The starting design is a 94-residue minibinder that lies along an exposed strand of the chemotaxis protein CheX, from Gammaproteobacteria. All the structures and binding outcomes described here come from computation, not from measurement.

CheX sequence: MNIGPNEIGEIVASVWATMLGGELFALPGSIELEGELISGEIHMRGEDGFEGLVRIVASLPVAQAAARVMFTTDTPDDRDATDTIAELINMIGGNIKSLIAEDARLDLPKVMHGQPDTSADAAAIARADADFIAADHPFRVTLLRMR

Starting binder: DKKFKERFERILRRYFPDLSDEQIERIADLLEEFFDEAGGPPVLFRIYNEGDDFTFTATGRDDDGDVIAVAYIEFNNDDFDNPDVTFTTFPRDR

Predicted starting complex, target first:
Amino acid sequence: MNIGPNEIGEIVASVWATMLGGELFALPGSIELEGELISGEIHMRGEDGFEGLVRIVASLPVAQAAARVMFTTDTPDDRDATDTIAELINMIGGNIKSLIAEDARLDLPKVMHGQPDTSADAAAIARADADFIAADHPFRVTLLRMR
Amino acid sequence: DKKFKERFERILRRYFPDLSDEQIERIADLLEEFFDEAGGPPVLFRIYNEGDDFTFTATGRDDDGDVIAVAYIEFNNDDFDNPDVTFTTFPRDR
């Protein structure tokens, strides 16, 4: 199955509806991610050498808004925000895995402040990006097929 | 919901700067009507241009993630006063 921005959008919308609530806007084109960022990555590995990567790059306010809901707190700290990104990427990655690599396994999510290292992205055999607004702030979900 | 309309208008102004204030208000009014008809669940909004048309869809989902409402709205640049509008709702179990 070929996964593009529309399919990523439906997966992210389902995750938002079940876990967070609120509006989710999917936007065309390249949205500029500015300010303080927090990122999550999760790798998929399967039979016959399949490798995939799912990444979220979010404005920090997105992670904080999600953490308020996920941890039922008005004042999320940095650990709450990092745990929230880890959970979101795990859920988004799990749904993507179900569509494209049912037998694959997900590694543990990695969360980092700022931009991830994208130097290996050019080696991907396929890529899809979807850009969103939640809580008035942008985030991007990327699917990379490495093998 | 008035706060939703204000948020949506801000997004349109920021990402679609060629739209007039009148066009933005009309788009937001149609989506507010959709929210009222669907009962106000969380929704996904897809906003895009394709060719000479400005199009957006909205999808409302319940807490289980099931689709309960869909809107399709397409504005033609030649006739922005007469968009193609489809609102569809689905019965909820329970």
């Amino acid at each position: 199955m070929n996964i593009g921005p529309n399919e990523i959008g439906e997966i992210v919308a389902s995750v938002w509806a079940t876990m967070l609530g609120g509006e989710l806007f999917a936007l065309p084109g390249s949205i500029e991610l500015e300010g303080e960022l927090i990122s999550g990555e999760i790798h998929m590995r399967g039979e016959d050498g399949f490798e995939g990567l799912v990444r979220i790059v979010a404005s920090l306010p997105v992670a904080q808004a999600a953490a308020r809901v996920m941890f039922t707190t008005d004042t999320p700290d940095d650990r709450d925000a990092t745990d929230t990104i880890a959970e979101l990427i795990n859920m988004i990655g799990g749904n993507i895995k179900s569509l494209i690599a049912e037998d694959a396994r997900l590694d543990l999510p990695k969360v980092m402040h700022g931009q991830p290292d994208t130097s290996a992205d050019a080696a991907a055999i396929a890529r899809a990006d979807a850009d969103f607004i939640a809580a008035d702030h942008p985030f991007r979900v990327t699917l990379l097929r490495m093998r | 919901d008035k706060k939703f309309k204000e948020r949506f208008e801000r997004i349109l102004r920021r990402y679609f700067p060629d739209l007039s204030d009148e066009q933005i208000e009309r788009i937001a009014d149609l989506l507010e009507e959709f929210f009222d008809e669907a009962g106000g669940p969380p929704v996904l909004f897809r906003i895009y241009n394709e060719g000479d048309d400005f199009t957006f869809t909205a999808t409302g989902r319940d807490d289980d993630g099931d689709v309960i409402a869909v809107a399709y709205i397409e504005f033609n640049n030649d006739d922005f006063d007469n968009p193609d509008v489809t609102f569809t709702t689905f019965p909820r179990d329970r």

The binder's first strand pairs with CheX through backbone hydrogen bonds from Val43, Phe45 and Ile47 to target Leu24 and Ala26. On one side of this pairing, the binder's first helix and the following loop cover target Phe25, Leu27, Pro28, Ile31 and Ile133, while binder Arg7 and Arg10 form salt bridges with target Glu23 and Asp136. On the other, binder Leu44, Arg46 and Arg61 face a CheX helix, both arginines pairing with its Glu10. Each variant is compared with the template, the best design up to that point.

The first variant has leucine in place of Val43, in the binder's first strand, and is predicted to bind about as well as the template. Either residue meets target Leu24 through the backbone, so the extra carbon seems to add nothing. Valine stays.

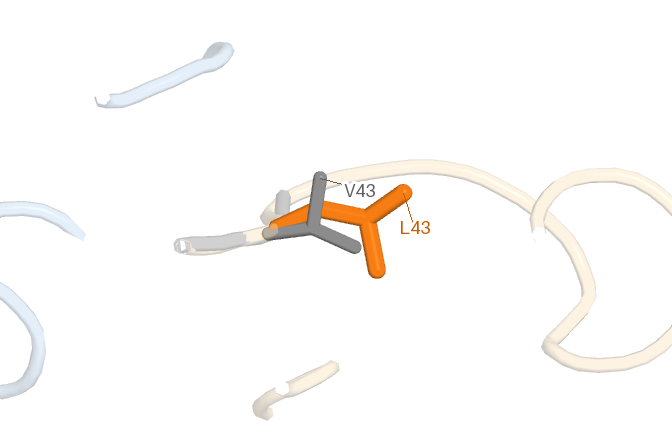
Leucine in place of Val43, with the old side chain gray and the new one orange; target residues, blue in the close-ups, are too distant to be drawn here. Here and below, any dashes link polar atoms that lie close in one sampled model; the text goes by what most predictions agree on, which may be fewer bonds.

Next come leucine in place of Tyr15, serine in place of both Arg46 and Arg61, and glutamine in place of Asp64. This is expected to be a far weaker binder, and it is set aside. The complex cannot be modelled reliably, so its contacts are unknown. The swaps remove a helix ring that covered target Leu27, Ile31 and Ile133, and both partners of target Glu10; loop residue Asp64 only grazed target Thr18. No one swap can be blamed.

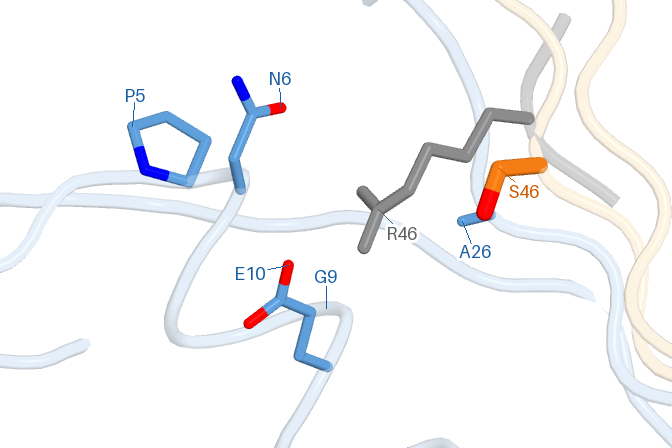
Serine in place of Arg46, with target Asn6, Gly9, Glu10 and Ala26.

Valine in place of Phe45, midway along the first strand, is predicted to boost binding. It gives up the ring's contact with target Glu23 but keeps Phe25 and the backbone bonds to Leu24 and Ala26. Binder Val43 now reaches target Ala13 and Ala17. Valine suits strands, and its compactness may let the chains sit closer. This becomes the template.

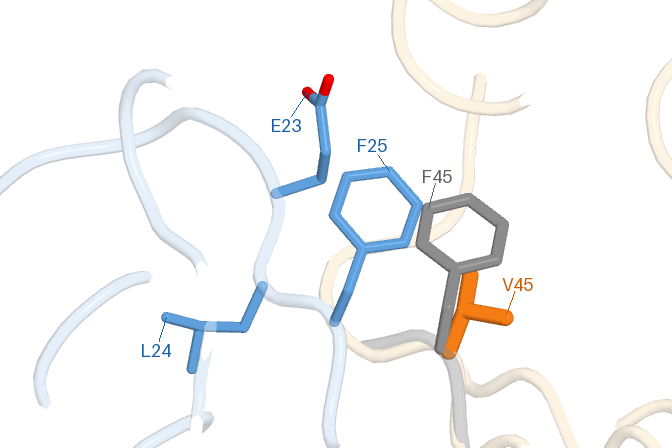
Valine in place of Phe45, beside target Glu23, Leu24 and Phe25.

Tryptophan in place of Phe16, in the loop after the first helix, is expected to hurt. Both rings rest on target Leu27 and Pro28, but binder Ile47 loses its backbone bond to target Ala26, and Val43 its new helix contacts. The larger ring may nudge the strands apart. Phenylalanine is retained.

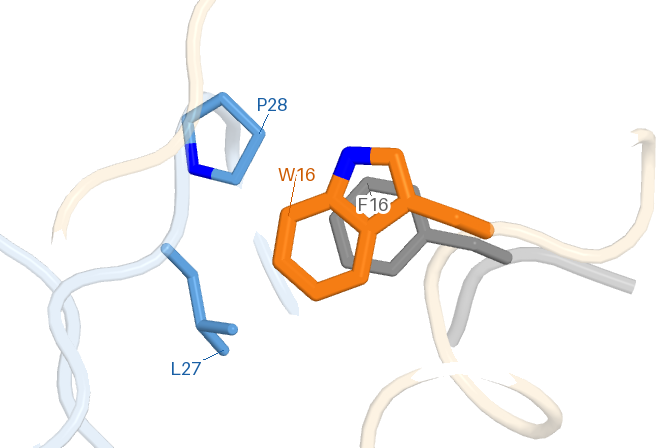
Tryptophan in place of Phe16, beside target Leu27 and Pro28.

Another variant puts alanine in place of Phe8, Leu44 and Val45, and leucine in place of Phe16. It is predicted to be very harmful and is dropped. No dependable bound structure emerges. Side chains that covered target Phe25, Ala13, Leu24, Leu27 and Pro28 all shrink together, plausibly leaving too little nonpolar surface to bury.

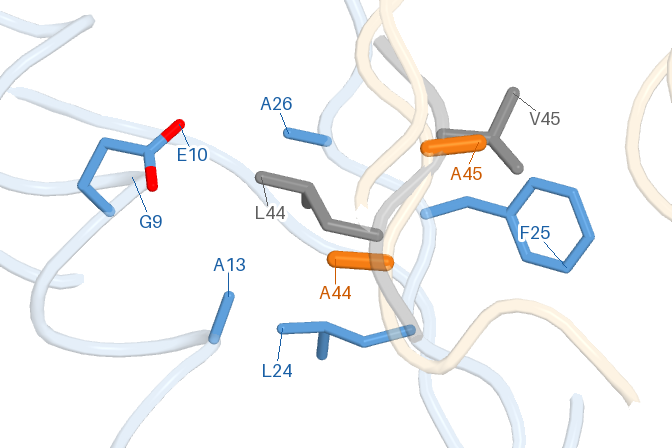
Alanine in place of Leu44 and Val45, with target Ala13, Leu24, Phe25 and Ala26.

Serine in place of Pro42, at the start of the first strand, is predicted to be harmless but no help. Proline only brushed target Glu23, whereas serine touches Ala17 and Gly21 and hydrogen-bonds to the backbone of Gly22. Binder Phe16 meanwhile loses target Leu27, and Val43 loses Ala13 and Ala17, so gains and losses may cancel. The template is unchanged.

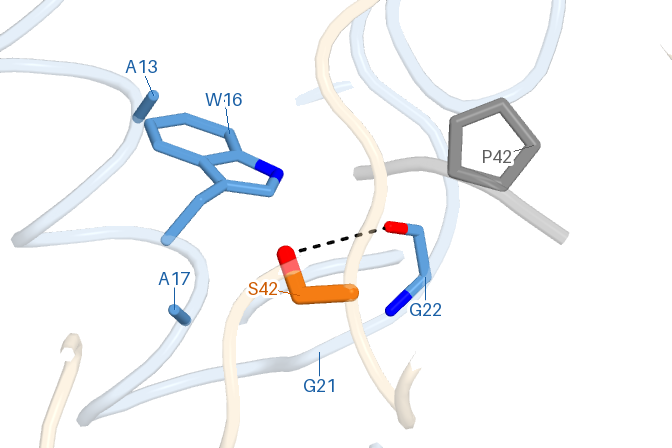
Serine in place of Pro42, with the old binder laid onto the new pose, near target Ala17, Gly21 and Gly22.

With leucine in place of Phe8 in the helix and tyrosine in place of Leu44 in the strand, the design is expected to be a stronger binder. Leu8 still touches target Phe25. Tyr44 extends its predecessor's contacts, Ala13 and Leu24, to Gly9, Ala26 and Phe132. Small residues on the target's helix leave room for a ring, making tyrosine the likelier contributor, though the swaps are not separated. Both carry forward.

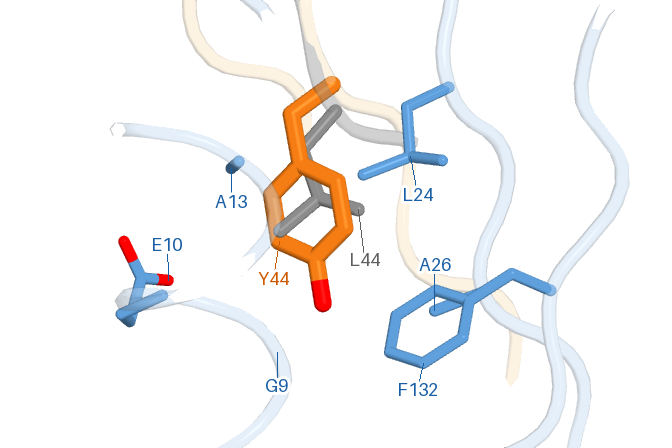
Tyrosine in place of Leu44, among target Gly9, Ala13, Leu24, Ala26 and Phe132.

Tyrosine in place of Phe16 and asparagine in place of Gly65, both in loops, leave predicted binding about level. Tyr16 only skims target Leu27 and Pro28, while Asn65 gains a hydrogen bond to the backbone of target Ala17. Binder Arg61 loses its salt bridge to target Glu10. These shifts may offset one another, and neither swap is kept.

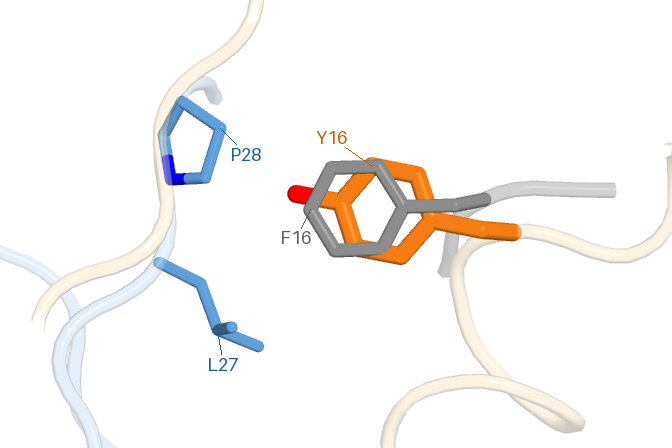
Tyrosine in place of Phe16, near target Leu27 and Pro28.

Alanine in place of Val43, in the first strand, is expected to help. The backbone bond to target Leu24 survives, but the contact with Ala17 goes, as does binder Arg61's salt bridge. The contacts do not account for the gain. Alanine joins the template.

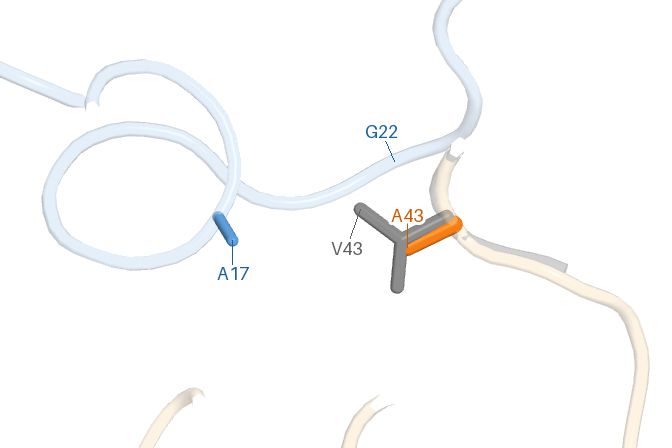
Alanine in place of Val43, near target Ala17 and Gly22.

Arginine in place of Tyr44, one position along, is predicted to diminish binding sharply. It hydrogen-bonds to target Asn6, pairs with Glu10 and still touches Gly9 and Ala13, but leaves Leu24 and Ala26. New polar bonds apparently cannot replace a ring filling the nonpolar space between the target's helix and strand. Tyrosine remains.

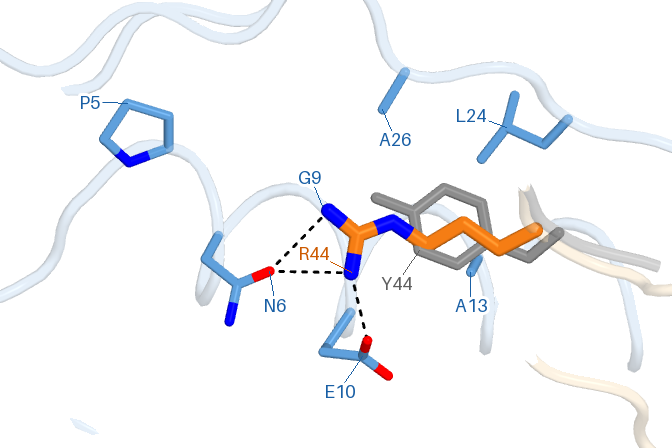
Arginine in place of Tyr44, with target Asn6, Glu10, Leu24 and Ala26.

Glutamate in place of Tyr48, late in the first strand, is predicted to be helpful. Neither residue does more than graze CheX, but binder Arg46 now forms a salt bridge with target Glu10. The benefit may be indirect, through the positioning of that arginine. Glutamate is adopted.

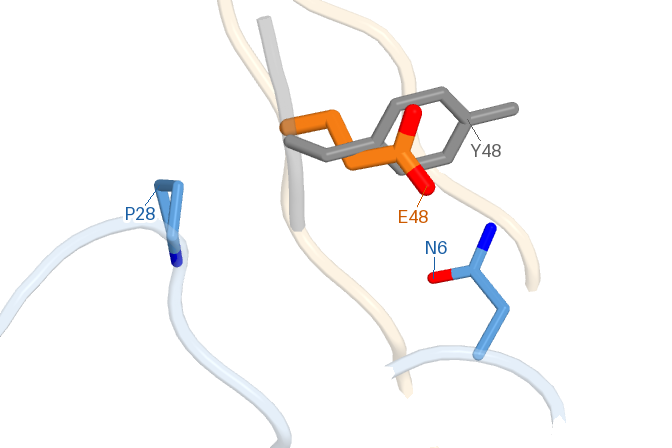
Glutamate in place of Tyr48, near target Asn6 and Pro28.

A variant with valine in place of Tyr44 and leucine in place of Arg46 is far inferior by the score. Val44 reaches only target Ala13 and Leu24, abandoning Gly9 and Ala26. Leu46 keeps Ala26 but loses Asn6 and the salt bridge to Glu10. Lost packing and lost charge pairing could both contribute, and the template stands.

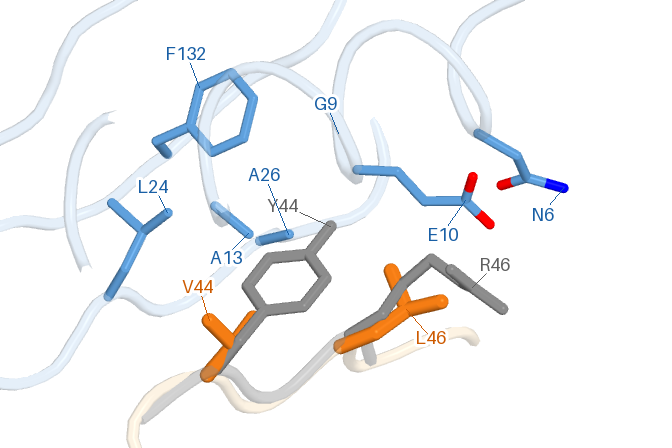
Valine in place of Tyr44 and leucine in place of Arg46, with target Asn6, Gly9, Glu10, Ala13, Leu24 and Ala26.

Arginine in place of Ala43 and histidine in place of Asn49, toward opposite ends of the first strand, are expected to make little difference. Arg43 offers the same backbone bond to target Leu24, and His49 settles against Pro28. A long side chain seems tolerated at 43, so size alone is unlikely to explain alanine's earlier gain. Neither swap is taken up.

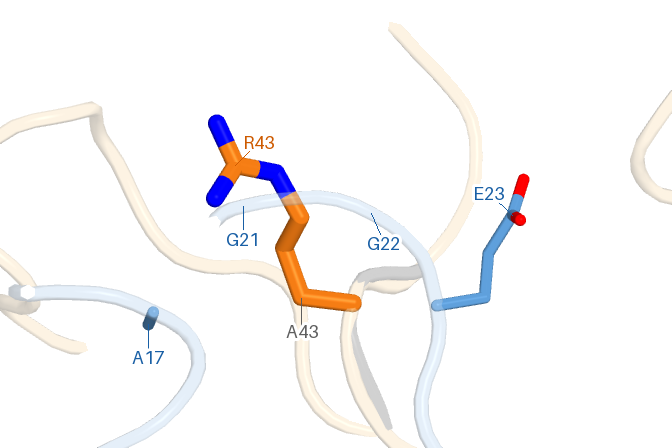
Arginine in place of Ala43, near target Ala17, Gly21, Gly22 and Glu23.

The next variant has tyrosine in place of Phe4, histidine in place of Tyr15, glutamine in place of Glu48 and methionine in place of Arg61. It is expected to be a weaker binder and is discarded. Tyr4 keeps target Glu23 and Phe25, Gln48 hydrogen-bonds to Asn6, and Met61 trades Ser14 for Ala13. His15 holds Leu27 but loses Ile31 and Ile133. Uncovering that nonpolar patch is a plausible cause, though it is not isolated.

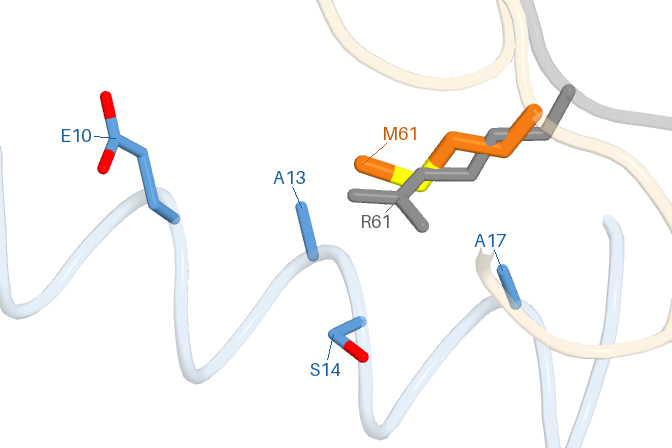
Methionine in place of Arg61, with target Glu10, Ala13, Ser14 and Ala17.

Alanine in place of Lys5, valine in place of Ile11, serine in place of Pro42 and leucine in place of Ile73 are together predicted to boost binding. Positions 5 and 73 make no lasting contact with CheX, and Val11, in the helix, keeps target Phe25 and Ile133. Ser42 touches target Ala17 and Gly21, binder Pro41 and Ala43 gain backbone bonds to Gly22, and Arg61 regains Glu10. The longer strand pairing may help, but serine alone made no difference earlier, so credit belongs to the set. All are kept.

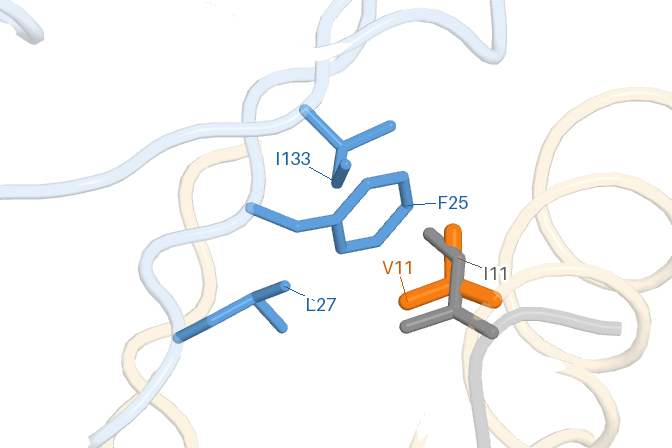
Valine in place of Ile11, beside target Phe25, Leu27 and Ile133.

This last variant is the best overall, with a confidently modelled interface and far better predicted binding than the start. It carries Ala5, Leu8, Val11, Ser42, Ala43, Tyr44, Val45, Glu48 and Leu73.

Final binder: DKKFAERLERVLRRYFPDLSDEQIERIADLLEEFFDEAGGPSAYVRIENEGDDFTFTATGRDDDGDVIAVAYLEFNNDDFDNPDVTFTTFPRDR

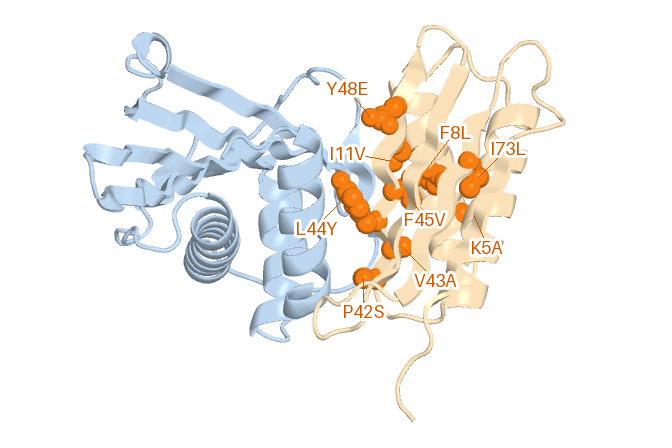
The final complex, with CheX pale blue, the binder pale orange and side chains that differ from the start as orange spheres.

The predictions favor a binder whose residues 41 to 47 pair with the CheX backbone at Gly22, Leu24 and Ala26. On one side of that strand, they favor tyrosine at binder position 44, between target Gly9, Ala13, Leu24 and Ala26, with arginines at 46 and 61 facing target Glu10. On the other, they favor compact valine at 45 and nonpolar residues at 4, 8 and 11 around target Phe25, with Tyr15 and Phe16 covering the patch around target Leu27. Alanine at 43 and glutamate at 48 are preferred for less clear reasons. They argue against arginine at 44, tryptophan at 16, and combinations that shrink the nonpolar contacts or strip out the arginines facing the target's helix.